# Fitting a nanobody to a DUF2288 domain

How does a binder cover an oily patch while satisfying the charged and polar groups beside it? This site on a DUF2288 domain-containing protein from Methylomonas poses that problem.

Target: MTDSLRDLEKTKLNQETSLISWLELQRFFAAGLAISVEKELDLVEVAYQFSIDNKQIVNDWLQAKRIAPVSDQLARDWFENKADVWAVVVKPWILVQDATTRPSAINH

Starting nanobody: QLQLVESGGGLVQAGGSLRLSCTASGFSFHMGWFRQGPGKEREFVASIMYGLGSTYYADSVKGRFTISRDNAKNTLYLQMNSLKSEDTAVYYCATGFSPLIITTGPEDYDYWGKGTRVTVSS

Both chains are numbered sequentially, without an antibody scheme. Every complex here is modelled, and every binding outcome is a prediction drawn from those models.

The target offers hydrophobic L33, I35, F50, V58, L62, P69, P92 and W93 alongside acidic D53, basic K55 and polar N59. The starting binder meets the hydrophobic surface with F27, F29, M49, Y50, F97 and P99, while its D110 pairs with target K55. Each candidate mutates the reference, the best binder so far, and is compared with it.

## Y111 to S

Does Y to S at position 111 enhance predicted affinity over the reference? No, it is comparable, and the reference stays.

Binder Y111 hydrogen-bonds to target N59, whereas serine makes no lasting contact. Binder F97 also leaves target L62. Both contacts seem dispensable in this setting.

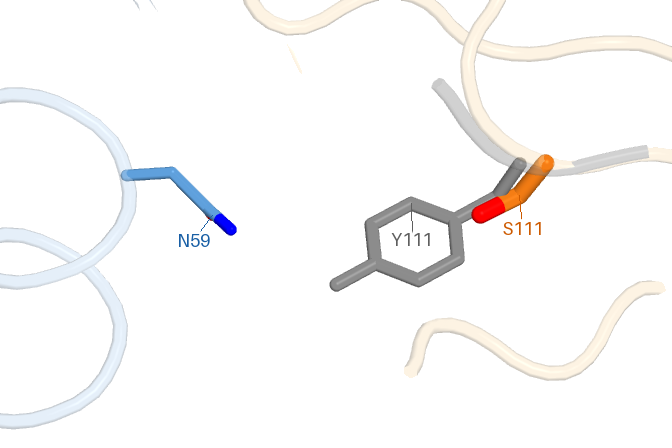
Y111 to S is shown with target N59, the old side chain in gray, the new in orange and the target in blue. Here and below, any dashes link polar atoms that lie close in one sampled model; the discussion ignores those that don't recur across predictions.

## L52 to G

Is L to G at position 52 bad news for binding? No, the prediction is good news, and this candidate becomes the reference.

Glycine gives up leucine's packing against target A31 but keeps the hydrogen bond between their backbones. Elsewhere, binder Y50 leaves target W93, and binder Y111 loses its bond to target N59. These losses do not explain a gain; perhaps glycine lets the loop bend with less strain.

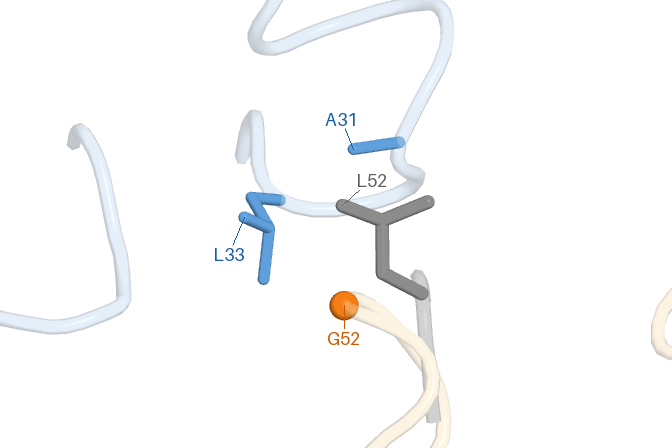
L52 to G is shown with target A31 and L33.

## L100 to R

Does L to R at position 100 reduce predicted affinity? No, it leaves it about as it is, and the reference keeps leucine.

Leucine rests against target F50 and S51 and bonds through its backbone to D53. Arginine instead lies against D53 and forms a salt bridge, while binder I101 shifts from target D53 to P92. The gains and losses plausibly cancel.

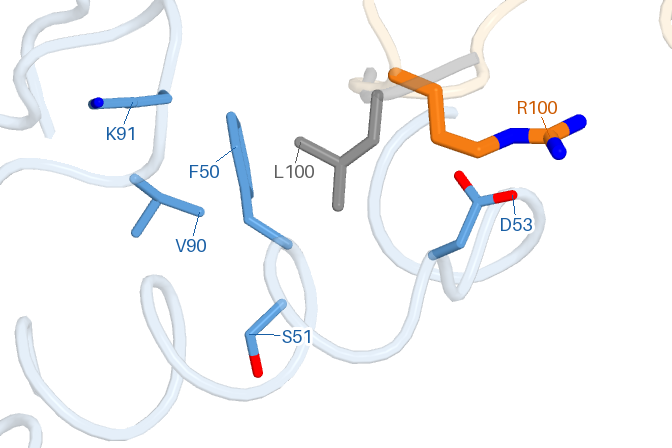
L100 to R is shown with target F50, S51 and D53.

## G51 to Y and G52 to L

What is the verdict on G to Y at position 51 with G to L at position 52? Unfavourable; predicted binding goes down, and both glycines stay.

Binder G51 only grazes the target, while tyrosine reaches target L33, P92 and W93. However, position 52 loses its backbone bond to target A31, and binder M49 loses W93. The added bulk may displace the loop, though neither mutation is isolated.

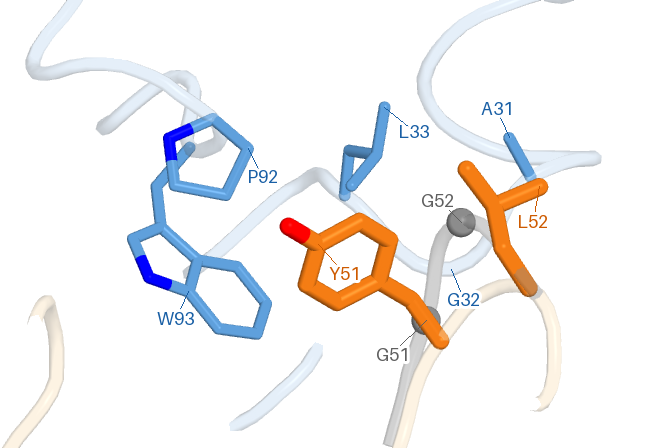
G51 to Y and G52 to L are shown with target A31, L33, P92 and W93.

## M49 to Y and P99 to M

Can M to Y at position 49 and P to M at position 99 go in without costing binding? No, predicted binding drops sharply, and neither is kept.

In the reference, both residues touch target W93, and P99 also sits against target F50 and D53. The candidate cannot be placed reliably on the target, so no new contacts explain the drop.

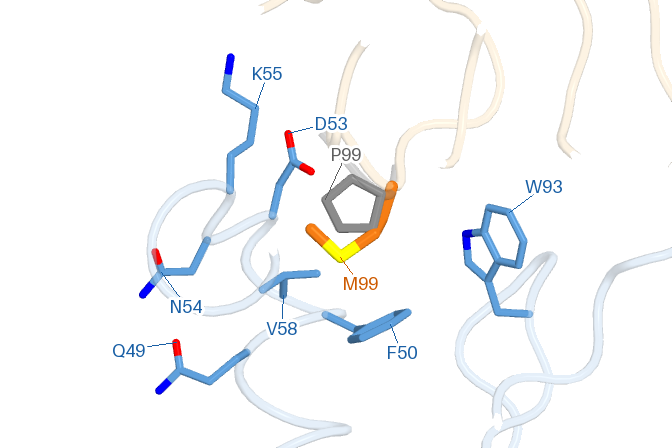
P99 to M is shown with target F50, D53, K55 and W93.

## M49 to F and P99 to T

Suppose M to F at position 49 and P to T at position 99 are present. Is the binder poorer? No, it is predicted to be better, and becomes the reference.

Binder F49 adds target L33 to methionine's contact with W93. Threonine preserves proline's packing on target F50 and backbone bond to W93, while adding hydrogen bonds to D53 and the F50 backbone. Unlike proline, it has a hydroxyl and a backbone NH to donate. Binder F29 also gains target I35, although L100 loses its hold on target F50, S51 and D53. Either mutation, or both, could supply the gain.

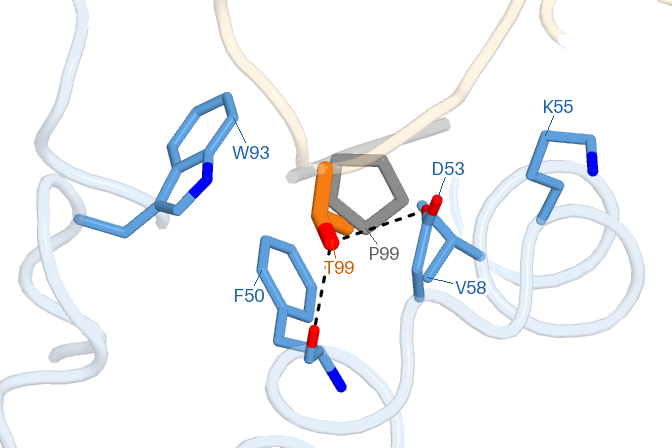
P99 to T is shown with target F50, D53 and W93.

## F29 to W and G51 to D

Does F to W at position 29 with G to D at position 51 enhance predicted affinity? No, it is greatly diminished, and the reference stands.

Tryptophan touches the same hydrophobic target residues as phenylalanine, aspartate merely brushes target A31, and binder Y50 loses target G32. These small changes hardly explain the drop. Crowding by the larger ring or an unpartnered charge may be responsible.

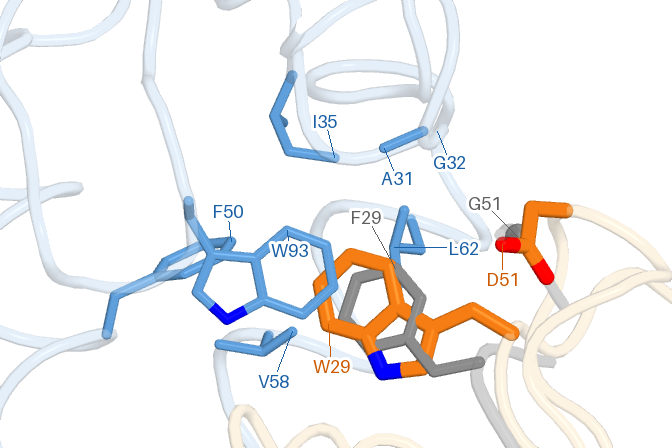
F29 to W and G51 to D are shown with target A31, I35, F50, V58, L62 and W93.

## F49 to H and F97 to V

Is F to H at position 49 with F to V at position 97 bad news for predicted binding? Yes, very bad news, and both phenylalanines stay.

Histidine loses the packing against target L33 and W93. Valine keeps target N59 but trades L62 for K55. Each mutation gives up hydrophobic contact, a likely cost, though their shares are unknown.

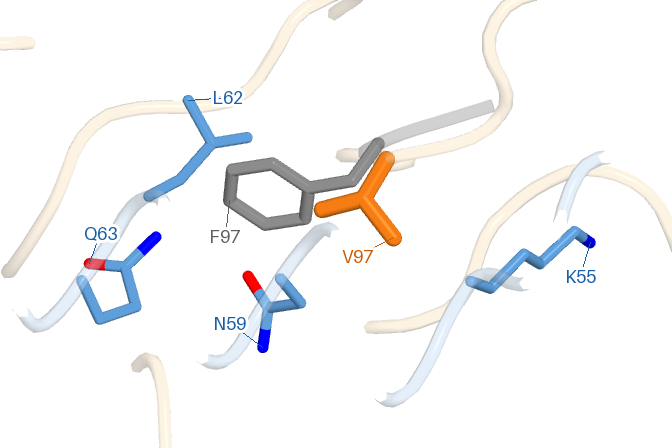
F97 to V is shown with target K55, N59 and L62.

## L100 to R and T103 to V

Does L to R at position 100 with T to V at position 103 reduce predicted affinity? No, it raises it, and both enter the reference.

By now binder L100 only skims target D53, so arginine gains its salt bridge with little packing to surrender. That may be why the outcome differs from the earlier arginine candidate. Position 103 has no lasting target contact either way, but valine could contribute indirectly.

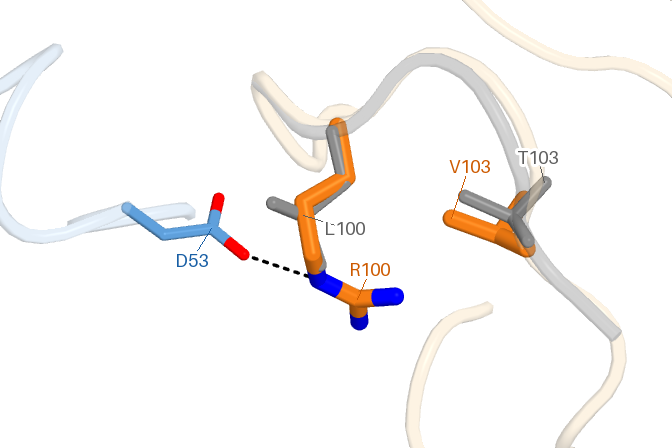
L100 to R and T103 to V are shown with target D53.

## G51 to I and T99 to W

What verdict fits G to I at position 51 with T to W at position 99? Strongly unfavourable; predicted binding falls steeply, and the reference is unchanged.

No trustworthy arrangement of the complex emerges. Tryptophan may be too large for threonine's place beside target F50 and D53, and isoleucine may crowd target A31 and G32, but both ideas are conjecture.

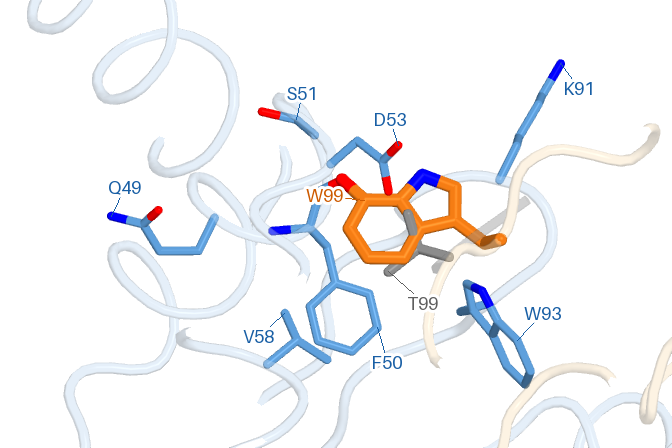
T99 to W is shown with target F50, D53 and W93.

## G52 to M and F97 to Y

Can G to M at position 52 and F to Y at position 97 be made without losing binding? Yes, predicted binding holds steady, though neither is carried forward.

Methionine retains the backbone bond to target A31 and adds packing there. Tyrosine retains target N59 and L62 and adds a hydrogen bond to Q63. The extra contacts bring no net benefit, perhaps because ordering side chains and displacing water carry their own costs.

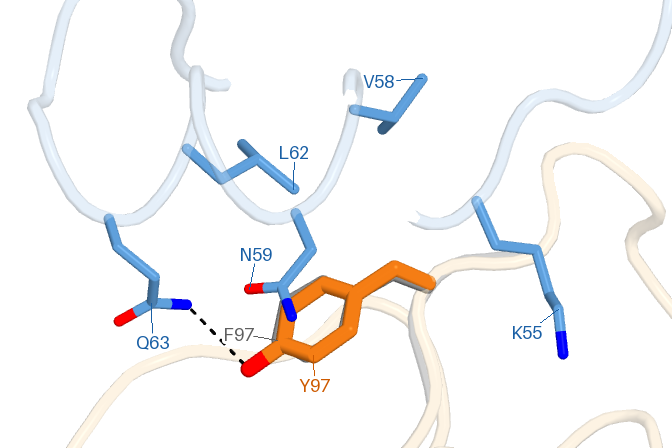
F97 to Y is shown with target N59, L62 and Q63.

## G105 to R

Suppose G to R at position 105 is present. Does the binder become poorer? No, it is predicted to be about as good, and the reference stays.

Neither residue holds a contact with the target, so the new charge probably faces water.

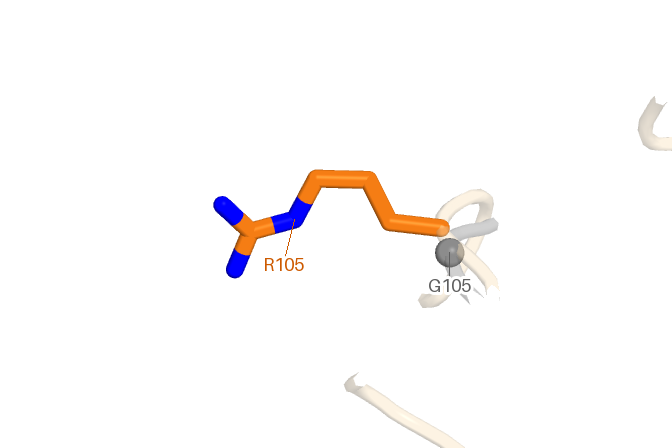
G105 to R is shown with no target residue near enough to draw.

## S98 to N and D108 to S

Does S to N at position 98 with D to S at position 108 enhance predicted affinity? No, it is diminished, and both are dropped.

Asparagine keeps serine's hydrogen bond to target D53 and contact with K55. Position 108, previously just brushing K55, gains a backbone bond to it, but binder I101 leaves target W93. That lost packing, or removing a negative charge near K55, may outweigh the additions.

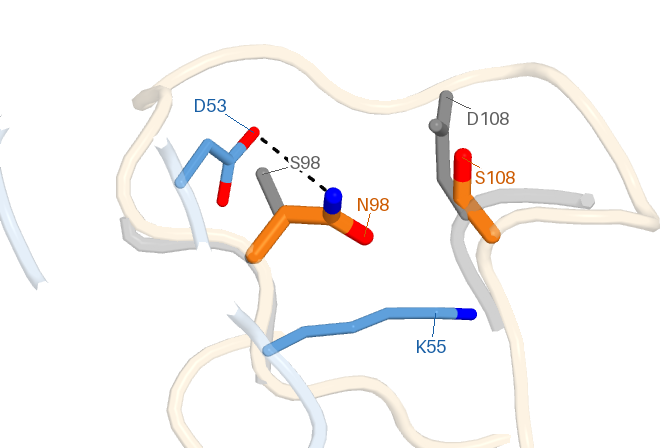
S98 to N and D108 to S are shown with target D53 and K55.

## S98 to D and T99 to N

Is S to D at position 98 with T to N at position 99 bad news for binding? Yes, the predicted loss is large, and the reference stands.

Aspartate forms a salt bridge with target K55 but puts negative charge beside D53, where serine offers a hydrogen bond. Asparagine loses threonine's bonds and packing. The salt bridges from binder R100 and D110 also vanish. Repulsion and a poor fit at 99 may together unsettle the loop.

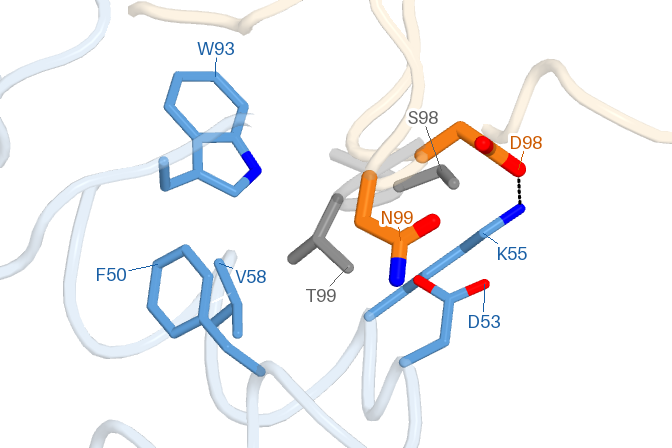
S98 to D and T99 to N are shown with target F50, D53, K55 and W93.

## H30 to Y

Does H to Y at position 30 reduce predicted affinity? Yes, it reduces it, so histidine stays.

Neither residue steadily touches the target, and binder F49 even gains contact with target G32. The contacts leave this loss unexplained.

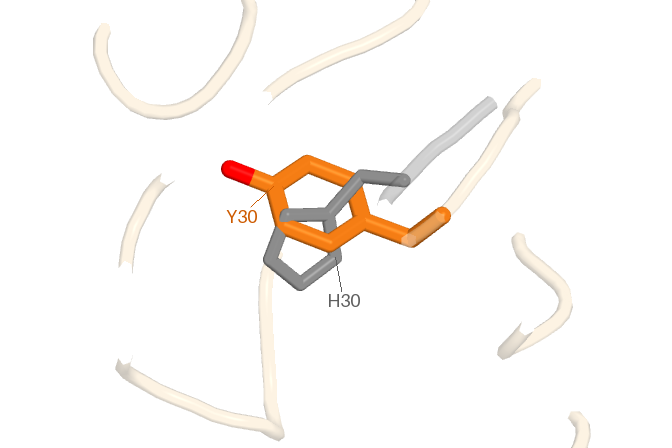
H30 to Y is shown with no target residue near enough to draw.

## T99 to S

What is the verdict on T to S at position 99? Unfavourable; predicted binding goes down, and threonine stays.

Serine makes the same kinds of contact with target F50, D53 and W93. It lacks only threonine's methyl group, which may fill space more snugly or steady the hydroxyl's orientation.

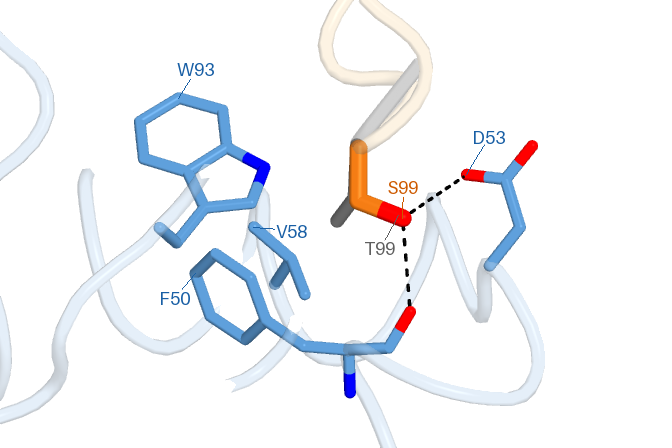
T99 to S is shown with target F50, D53, V58 and W93.

## What this target wants

The best design carries M to F at position 49, L to G at position 52, P to T at position 99, L to R at position 100 and T to V at position 103. It is predicted to bind far better than the start, with a confidently modelled interface.

Final nanobody: QLQLVESGGGLVQAGGSLRLSCTASGFSFHMGWFRQGPGKEREFVASIFYGGGSTYYADSVKGRFTISRDNAKNTLYLQMNSLKSEDTAVYYCATGFSTRIIVTGPEDYDYWGKGTRVTVSS

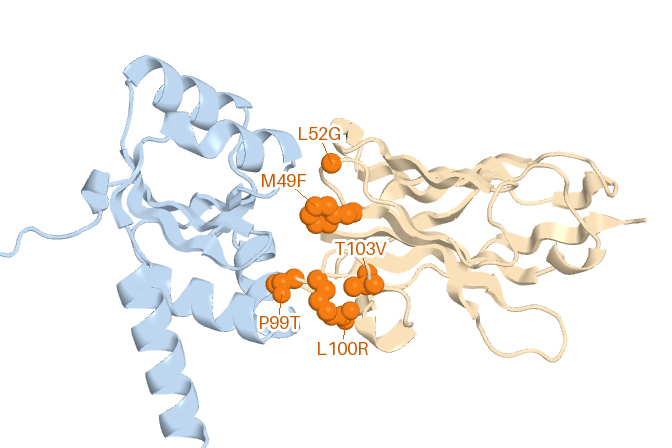
The final complex shows the target in pale blue and the binder in pale orange, with side chains that differ from the start as orange spheres.

The predictions favor aromatic cover for the hydrophobic surface. Binder F29 spans target I35, F50, V58, L62 and W93, binder F49 covers target L33 and W93, and binder F27 and F97 meet target L62. Binder Y50 and I101 extend this cover to target P69 and P92, respectively.

Around target D53, they favor compact hydrogen-bond donors, binder S98 and especially T99, with positive R100 alongside. Binder D110 complements target K55. Near target A31, they favor glycines at binder positions 51 and 52 and an intact backbone bond from 52, although methionine there is tolerated alongside Y97.

They disfavor serine at binder position 99 and tyrosine at 30. On the less certain evidence of paired mutations, they also disfavor bulk or charge at 51, residues larger than threonine at 99, an acid at 98, polar rings at 49, tryptophan at 29 and valine at 97.